Researcher: The target is an alpha/beta hydrolase from an unclassified Synechococcus, possibly just one domain: MTPAFGGTVERLQLDLAGHRLGIMLERSGPRTAPLWLLLPALSTVSSRSEWKPLAEAVGDQRQLASLDWPGFGDSDRPAIGYDASLLRSALRAVLSYLHTIHPGRHNGSAGCGSWSPHR

The starting minibinder is: MLKLKRKNYKIRVIFELLLNEKSNKIKIYIIIGGKISIEIVLEVSEEEAIEYFGEIIEEYKKFLQ

Backbone model:
Amino acid sequence: MTPAFGGTVERLQLDLAGHRLGIMLERSGPRTAPLWLLLPALSTVSSRSEWKPLAEAVGDQRQLASLDWPGFGDSDRPAIGYDASLLRSALRAVLSYLHTIHPGRHNGSAGCGSWSPHR
Amino acid sequence: MLKLKRKNYKIRVIFELLLNEKSNKIKIYIIIGGKISIEIVLEVSEEEAIEYFGEIIEEYKKFLQ
């Protein structure tokens, strides 16, 4: 998948409102900078690409993450109801994911390869 | 077709995650129109941020009607 703002793209498989959906997430910027989760506007044409000008303006001053909402952009578009409950589920799932990959809470987890120092 | 001075302004939201300490707080930045100078900064828990995002969606729907 082509990055919208020059980042690394991932397709997350998430359980959202009773559905298993693939949700696109793009991340960029230095891991030591403050992390901004950029939420696309809720309009008829919505995608993480709307954040490209901001990403260019901030450069390396922020770590950026942005998703495509379910039903938009490169994310799955199942024939289901799209409402605030679904969007909150997507938001909660992405936030949870960001916590699992952030290295700052774990002792010496730089590089993301050393999860278990225990024998 | 889309003009910033029309009544079809957009609300964009940024969550700044404060992940590096014992706090799981989020700063919420709300951008109205095209300007990044309009900023509402709240430091809340993640659950409160998710709930507040829902309130923004509901207010946006009311504003369109």

Every structure and binding outcome here is computed rather than measured.

The first round is p.Phe15Leu/p.Ile50Lys. Binder Phe15 pairs its backbone with target Leu37 and touches Leu37, Leu39, Leu91 and Leu95. The binder's helical Ile50 meets target Arg88, Arg92 and Leu95. True or false: these swaps favor predicted binding.

Modeller: False; they strongly disfavor it. No reliable pose emerges, so the new contacts are unknown. Lysine beside the target's arginines could be repelled, and leucine may fill less space than the ring.

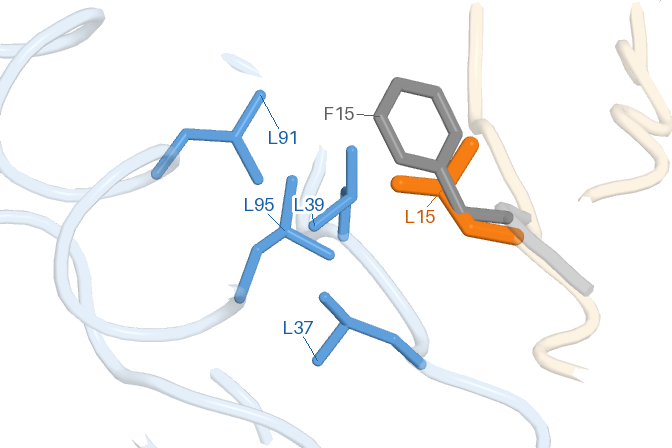
Swap p.Phe15Leu beside target Leu37, Leu39, Leu91 and Leu95, with the old side chain gray, the new orange and target residues blue. The close-ups each come from a single predicted structure, whose polar contacts are dashed; the discussion ignores those that don't recur across predictions.

Researcher: Next, p.Phe15Met/p.Glu21Arg/p.Tyr60Arg. Besides Phe15, this changes binder loop residue Glu21, which has no stable contact, and Tyr60, which grazes target Leu42. Is that bad news for binding?

Modeller: No, the prediction is neutral, so the start remains the baseline. Met15 keeps the backbone bond and the leucine contacts except target Leu95, and the arginines add nothing. Flexible, nonpolar methionine seems an adequate substitute.

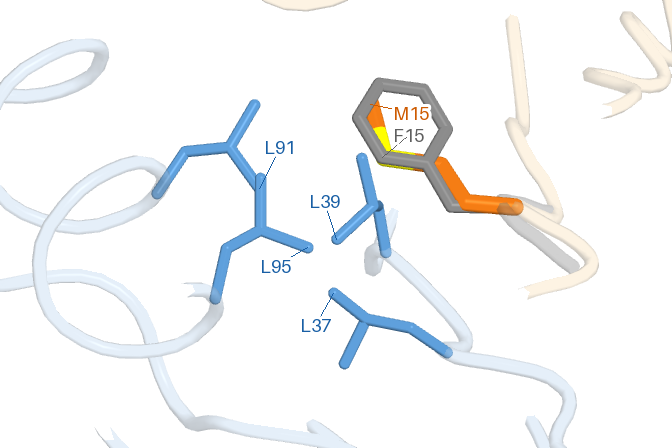
Swap p.Phe15Met beside target Leu37, Leu39, Leu91 and Leu95.

Researcher: Take p.Phe15Tyr/p.Leu17Gln/p.Glu51Asp. Like Phe15, binder Leu17 lies against target leucines, here Leu35, Leu95 and Leu98, while binder Glu51 forms a salt bridge with target Arg88. Do these reduce predicted affinity?

Modeller: Yes, greatly. Asp51 keeps the bridge, but Tyr15 loses target Leu39 and Leu91, and Gln17 trades its packing for a hydrogen bond to target His99. Polar groups probably suit this oily patch poorly.

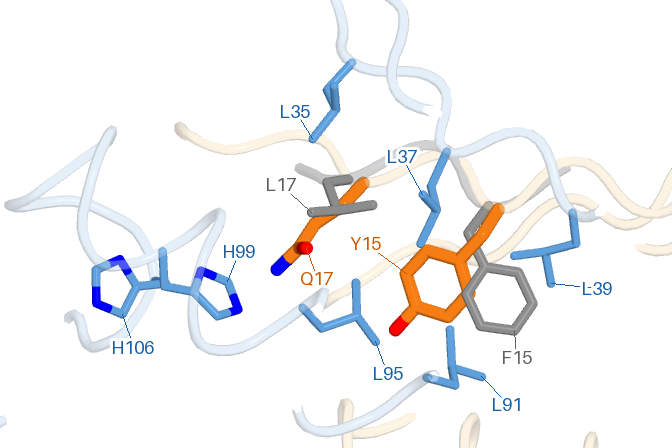
Swaps p.Phe15Tyr/p.Leu17Gln near target Leu35, Leu37, Leu95 and His99.

Researcher: Imagine p.Asn24Ile/p.Glu48Lys/p.Glu58Lys. Asn24, on the binder's second strand, brushes target His99. On its helix, Glu48 is free of the target and Glu58 grazes target Ala84. How would affinity compare?

Modeller: It is predicted to be higher, and this becomes the baseline. Ile24 rests against target Leu95, while neither lysine holds a contact. Extending the nonpolar interface is a plausible cause, though the charge changes could contribute.

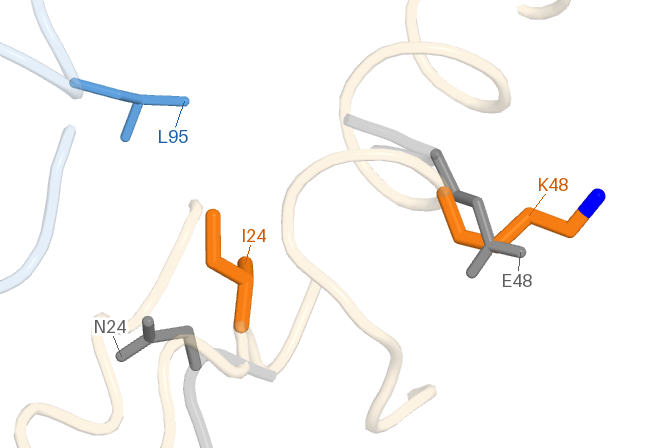
Swaps p.Asn24Ile/p.Glu48Lys with target Leu95, the old binder overlaid on the new pose.

Researcher: Does p.Leu17Met/p.Ile24Val/p.Phe53Leu help or hurt? Binder Leu17 and Ile24 share target Leu95, and helical Phe53 touches target Leu39, Trp69 and Leu91.

Modeller: It hurts predicted binding. Met17 keeps its contacts and adds target His99, but Val24 no longer reaches Leu95, and Leu53 loses target Leu39. Those gaps may explain the drop.

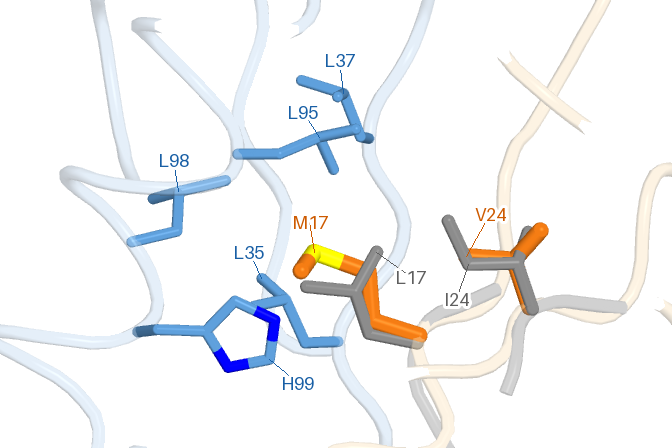
Swaps p.Leu17Met/p.Ile24Val near target Leu35, Leu95, Leu98 and His99.

Researcher: Would p.Ile14Thr/p.Phe53Val count as affinity-maturing? Ile14, on the binder's first strand, touches target Trp36, Leu38 and Trp51, and Phe53 still meets target Leu39, Trp69 and Leu91.

Modeller: Yes, predicted affinity rises, giving a new baseline. Thr14 touches target Ala41 and Trp51, and Val53 keeps target Leu39 and Leu91. The strand slides by two residues: binder Phe15 now pairs with target Leu39 instead of Leu37, and binder Glu16 gains target Leu38 and Trp51. The smaller side chains may permit a better-fitting register, but neither can be credited alone.

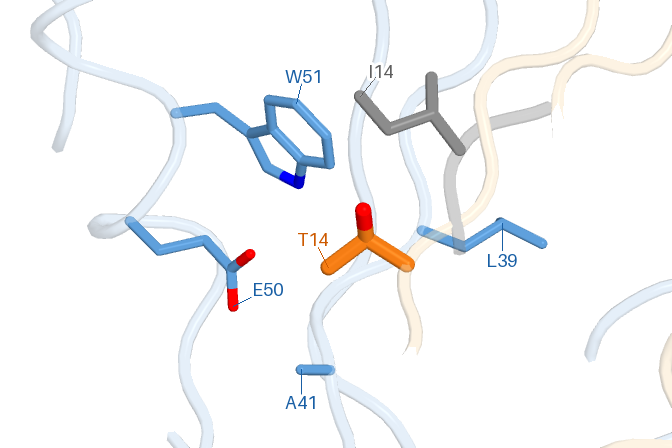
Swap p.Ile14Thr near target Leu39, Ala41, Glu50 and Trp51, the old binder overlaid on the new pose.

Researcher: Now p.Arg12Lys/p.Leu19Ile/p.Lys61Leu. Binder Arg12 touches target Ala41 and forms a salt bridge with Glu50. Binder Leu19 pairs with target Leu35 and touches Leu35, Leu95 and Leu98. Binder Lys61 hydrogen-bonds to the backbone of target Tyr82. True or false: these favor binding.

Modeller: True in the prediction, and all are carried forward. Lys12 keeps target Ala41 without the bridge, Ile19 loses only target Leu98, and Leu61 lies against target Asp83. Binder Ile57 also gains target Ala84. Isoleucine's preference for strands and closer helix packing might help, but the contacts don't clearly explain the gain.

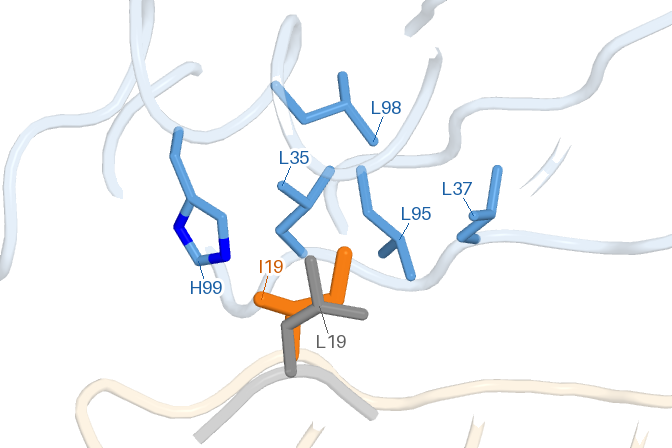
Swap p.Leu19Ile near target Leu35, Leu95 and Leu98.

Researcher: Is p.Glu16Asn/p.Ser45Arg/p.Tyr60Arg bad news? Binder Glu16 spans target Trp36, Leu38 and Trp51, binder Ser45 sits in a loop without contacts, and Tyr60 touches target Leu42 and hydrogen-bonds to its backbone.

Modeller: Yes, predicted binding suffers. Arg60 preserves both interactions and Arg45 stays free, but Asn16 retains only target Trp36. The pose moves, and binder Phe15 loses its backbone bond. Glutamate's longer side chain probably covers that surface better.

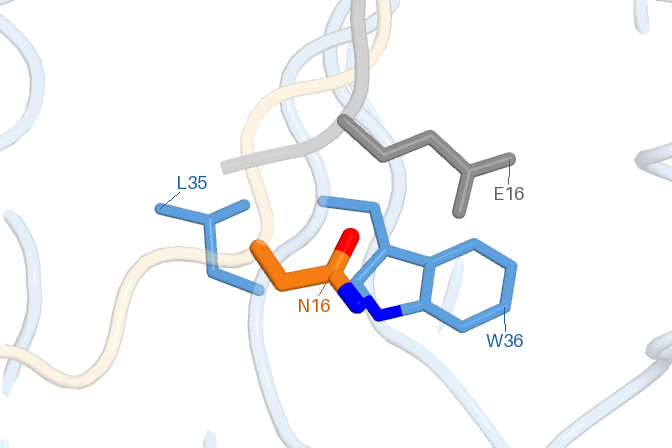
Swap p.Glu16Asn near target Leu35 and Trp36, the old binder overlaid on the new pose.

Researcher: Does p.Ile28Ala/p.Gly33Glu/p.Val44Leu reduce affinity? These sit in the binder's second strand, a loop and its third strand, none engaging the target.

Modeller: No, predicted affinity is about the same, and the baseline stays. The replacements also make no contact, and gains elsewhere at target Leu37 may offset losses at Leu39 and Leu87.

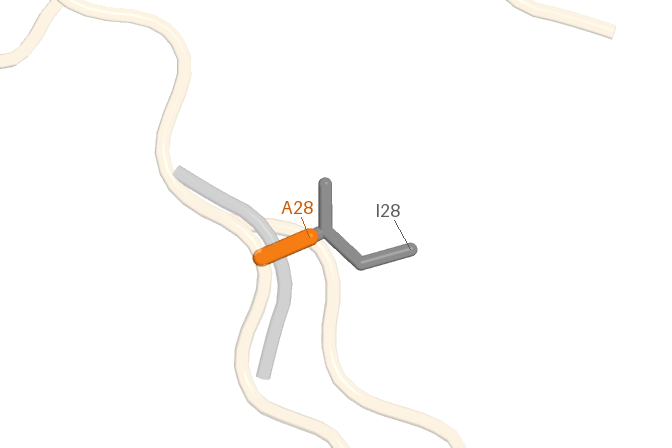
Swap p.Ile28Ala, with no target residue close enough to draw.

Researcher: Imagine the baseline with p.Ile30Val/p.Ile32Val/p.Val44Leu, all strand positions without lasting target contact. How would it compare?

Modeller: Predicted affinity is comparable. The new residues stay off the interface, and such conservative swaps likely preserve the fold.

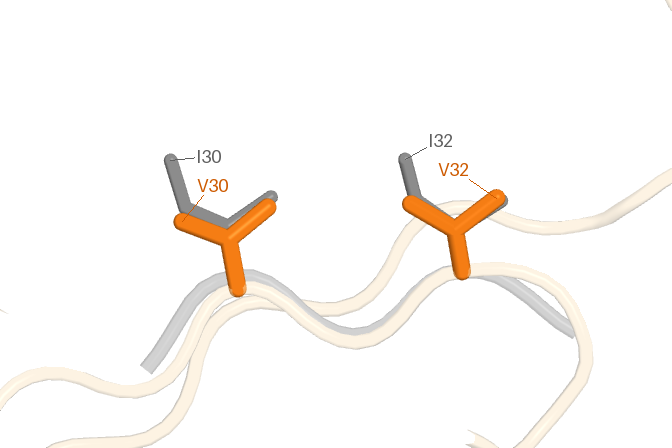
Swaps p.Ile30Val/p.Ile32Val, with no target residue close enough to draw.

Researcher: Does p.Asn20Lys/p.Glu21Pro/p.Ile26Val help or hurt? Of these binder residues, only Glu21 approaches the target, skimming Arg105 and Trp115.

Modeller: Neither, by the prediction. Lys20 and Pro21 merely brush target Arg105, and Val26 makes no contact. This binder loop seems peripheral enough to accept even proline.

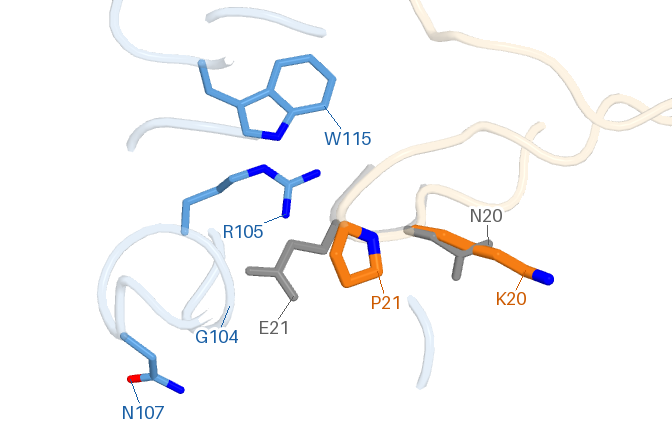
Swaps p.Asn20Lys/p.Glu21Pro near target Arg105 and Trp115.

Researcher: Would p.Lys5Glu/p.Asn20Lys mature affinity? Both are binder loop positions with no persistent target partner.

Modeller: No, predicted affinity stays flat. Neither new charge finds a partner, which is probably why they matter so little.

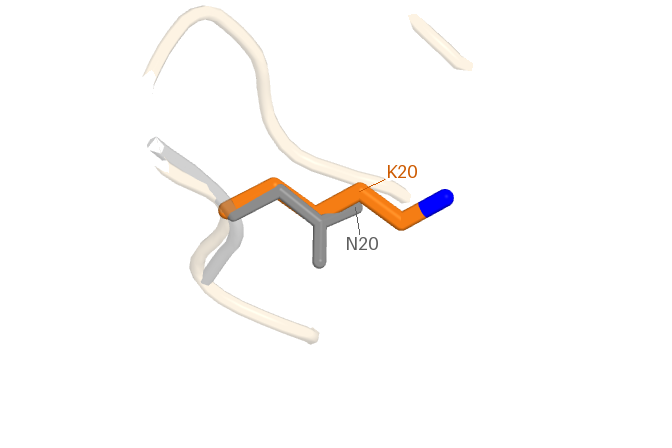
Swap p.Asn20Lys, with no target residue close enough to draw.

Researcher: Consider p.Leu17Val/p.Lys22Asn/p.Leu61Phe. Binder Leu17 now pairs with target Leu37 and touches Leu39, binder Lys22 is free, and Leu61 meets target Asp83. True or false: these favor binding.

Modeller: False; predicted binding falls sharply. Asn22 stays free and Phe61 spreads over target Tyr82, Asp83, Ala84 and Leu87, but the strand slips to its starting register, with Val17 pairing with target Leu35. A shorter anchor or a bulkier helix residue could drive the slip, which the added contacts evidently don't repay.

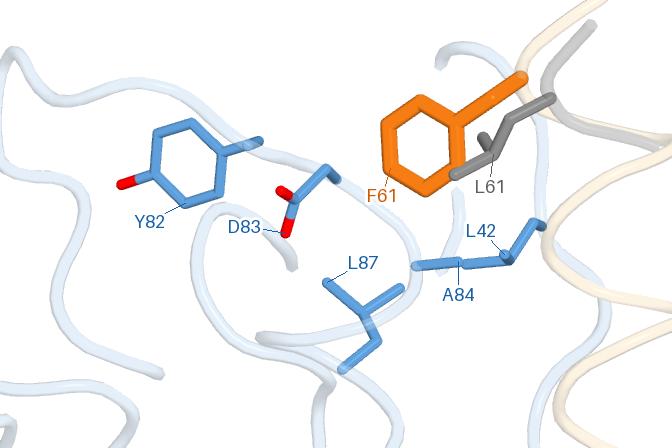
Swap p.Leu61Phe among target Leu42, Tyr82, Asp83, Ala84 and Leu87.

Researcher: Is p.Thr14Arg/p.Leu17Glu/p.Ile19Arg bad news? On the binder's strand, Thr14 touches target Ala41 and Trp51, Leu17 touches target Leu39, and Ile19 touches target Leu35 and Leu95.

Modeller: Yes, predicted binding suffers badly. The strand slips back again: Arg14 moves to target Trp36 and Leu38, Glu17 keeps only a backbone bond, now to target Leu35, and Arg19 just grazes target His99. Burying charges among leucines is likely too costly.

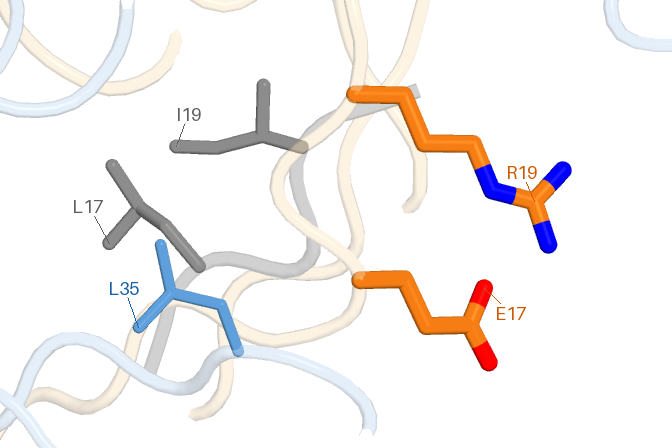
Swaps p.Leu17Glu/p.Ile19Arg near target Leu35, the old binder overlaid on the new pose.

Researcher: Does p.Lys12Asn/p.Glu21Asp/p.Lys27Phe reduce affinity? Binder Lys12 touches target Ala41, Glu21 skims target Arg105 and Trp115, and Lys27 lies against target Trp36.

Modeller: No, the prediction is roughly unchanged. Asn12 lightly touches target Ala41, Leu42 and Ser43, Asp21 grazes target Arg105, and Phe27 keeps target Trp36. These positions appear permissive.

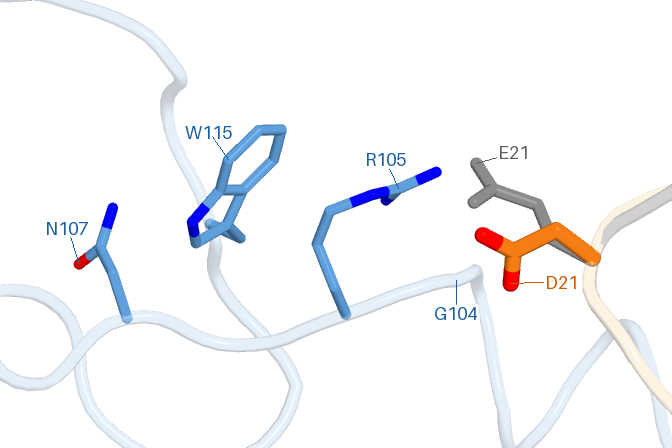
Swap p.Glu21Asp near target Arg105 and Trp115.

Researcher: Imagine p.Glu21Tyr/p.Glu55Ala/p.Leu61Phe. Besides that loop glutamate, it replaces binder Glu55, which brushes target Arg88, and Leu61, against target Asp83. How would affinity compare?

Modeller: It is predicted to be lower. Tyr21 touches target Gly104, Ala55 touches nothing, and Phe61 turns to target Leu42. Both designs containing Phe61 lose ground, so its bulk is suspect, though never tested alone.

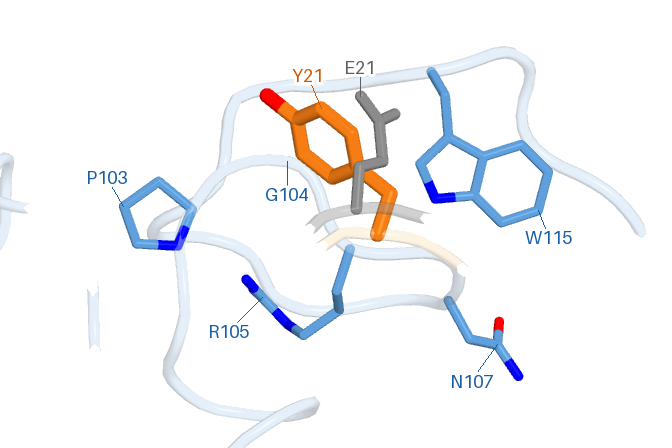
Swap p.Glu21Tyr near target Pro103, Gly104 and Arg105.

Researcher: Does p.Ile19Pro/p.Glu21Lys/p.Glu46Leu help or hurt? Binder Ile19 bonds to the backbone of target Leu35, Glu21 skims target Arg105, and helical Glu46 touches target Leu95 and hydrogen-bonds to His99.

Modeller: It hurts predicted binding greatly. Lys21 gains hydrogen bonds to the backbone of target His99 and His102, but Pro19 only grazes target Gly104, Leu46 touches His99 without bonding, and the register slips. Proline lacks a backbone NH, so it probably disrupts the strand pairing.

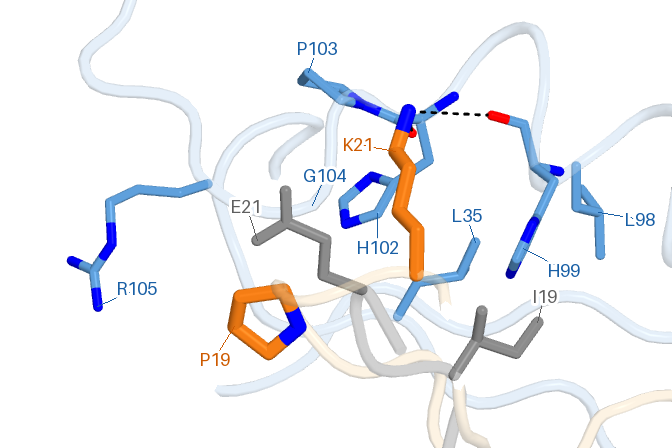
Swaps p.Ile19Pro/p.Glu21Lys near target Leu35, His99, His102 and Gly104.

Researcher: Would p.Val13Tyr/p.Phe15Tyr/p.Glu16Val mature affinity? Binder Val13 grazes target Ala41 and Leu42, Phe15 pairs with and touches target Leu39, and Glu16 spans target Trp36, Leu38 and Trp51.

Modeller: No, it severely erodes predicted affinity. Tyr13 only brushes target Ala41, Tyr15 touches target Leu39 but loses the backbone bond, and Val16 loses target Trp51. As with the earlier Tyr15, the hydroxyl may be poorly accommodated, and the shorter residue 16 could add to the loss.

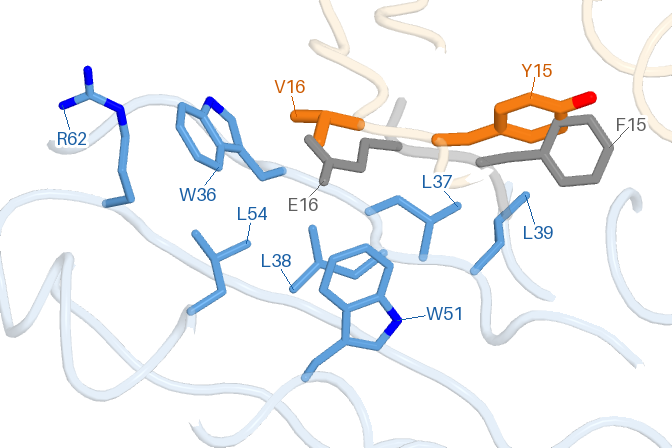
Swaps p.Phe15Tyr/p.Glu16Val near target Trp36, Leu38, Leu39 and Trp51.

Researcher: Which design is best overall?

Modeller: The baseline from round seven, carrying p.Arg12Lys/p.Ile14Thr/p.Leu19Ile/p.Asn24Ile/p.Glu48Lys/p.Phe53Val/p.Glu58Lys/p.Lys61Leu. It has a confidently modelled interface and is predicted to bind far better than the start: MLKLKRKNYKIKVTFELLINEKSIKIKIYIIIGGKISIEIVLEVSEEKAIEYVGEIIKEYLKFLQ

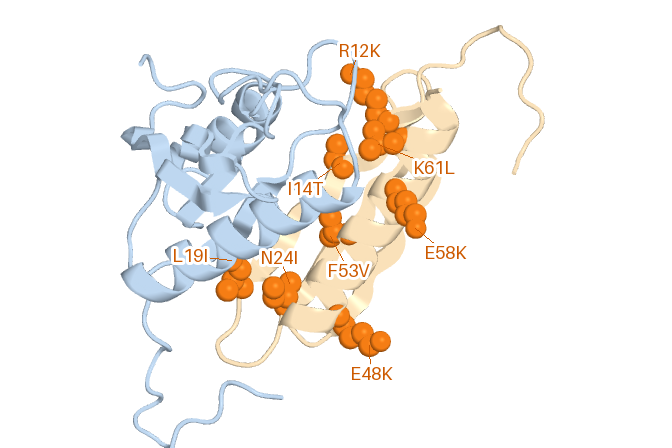
The final complex, with the target pale blue, the binder pale orange and side chains that differ from the start as orange spheres.

Researcher: What does this target want from a binder?

Modeller: The predictions favor a strand that extends the target's sheet, with binder Phe15, Leu17 and Ile19 pairing with target Leu39, Leu37 and Leu35. Those side chains do best when nonpolar. Between and beside them, a long residue at binder position 16 covers target Trp36, Leu38 and Trp51, and a small one at 14 fits by Ala41.

The favored helix presents aliphatic Ile50, Val53 and Ile57 toward target Leu91, Leu95 and Leu87, with binder Ile24 also reaching Leu95. At the rim, binder Glu46 and Glu47 meet target His99 and Arg92, and binder Tyr60 holds target Leu42.

The predictions argue against polar groups or proline at binder positions 15, 17 and 19, shortening 16, 17 or 24, lysine at 50 and phenylalanine at 61, although all were tested alongside other swaps. Changes away from the interface generally do little, and extra contacts bring no predicted benefit when the strand slips back to its starting register.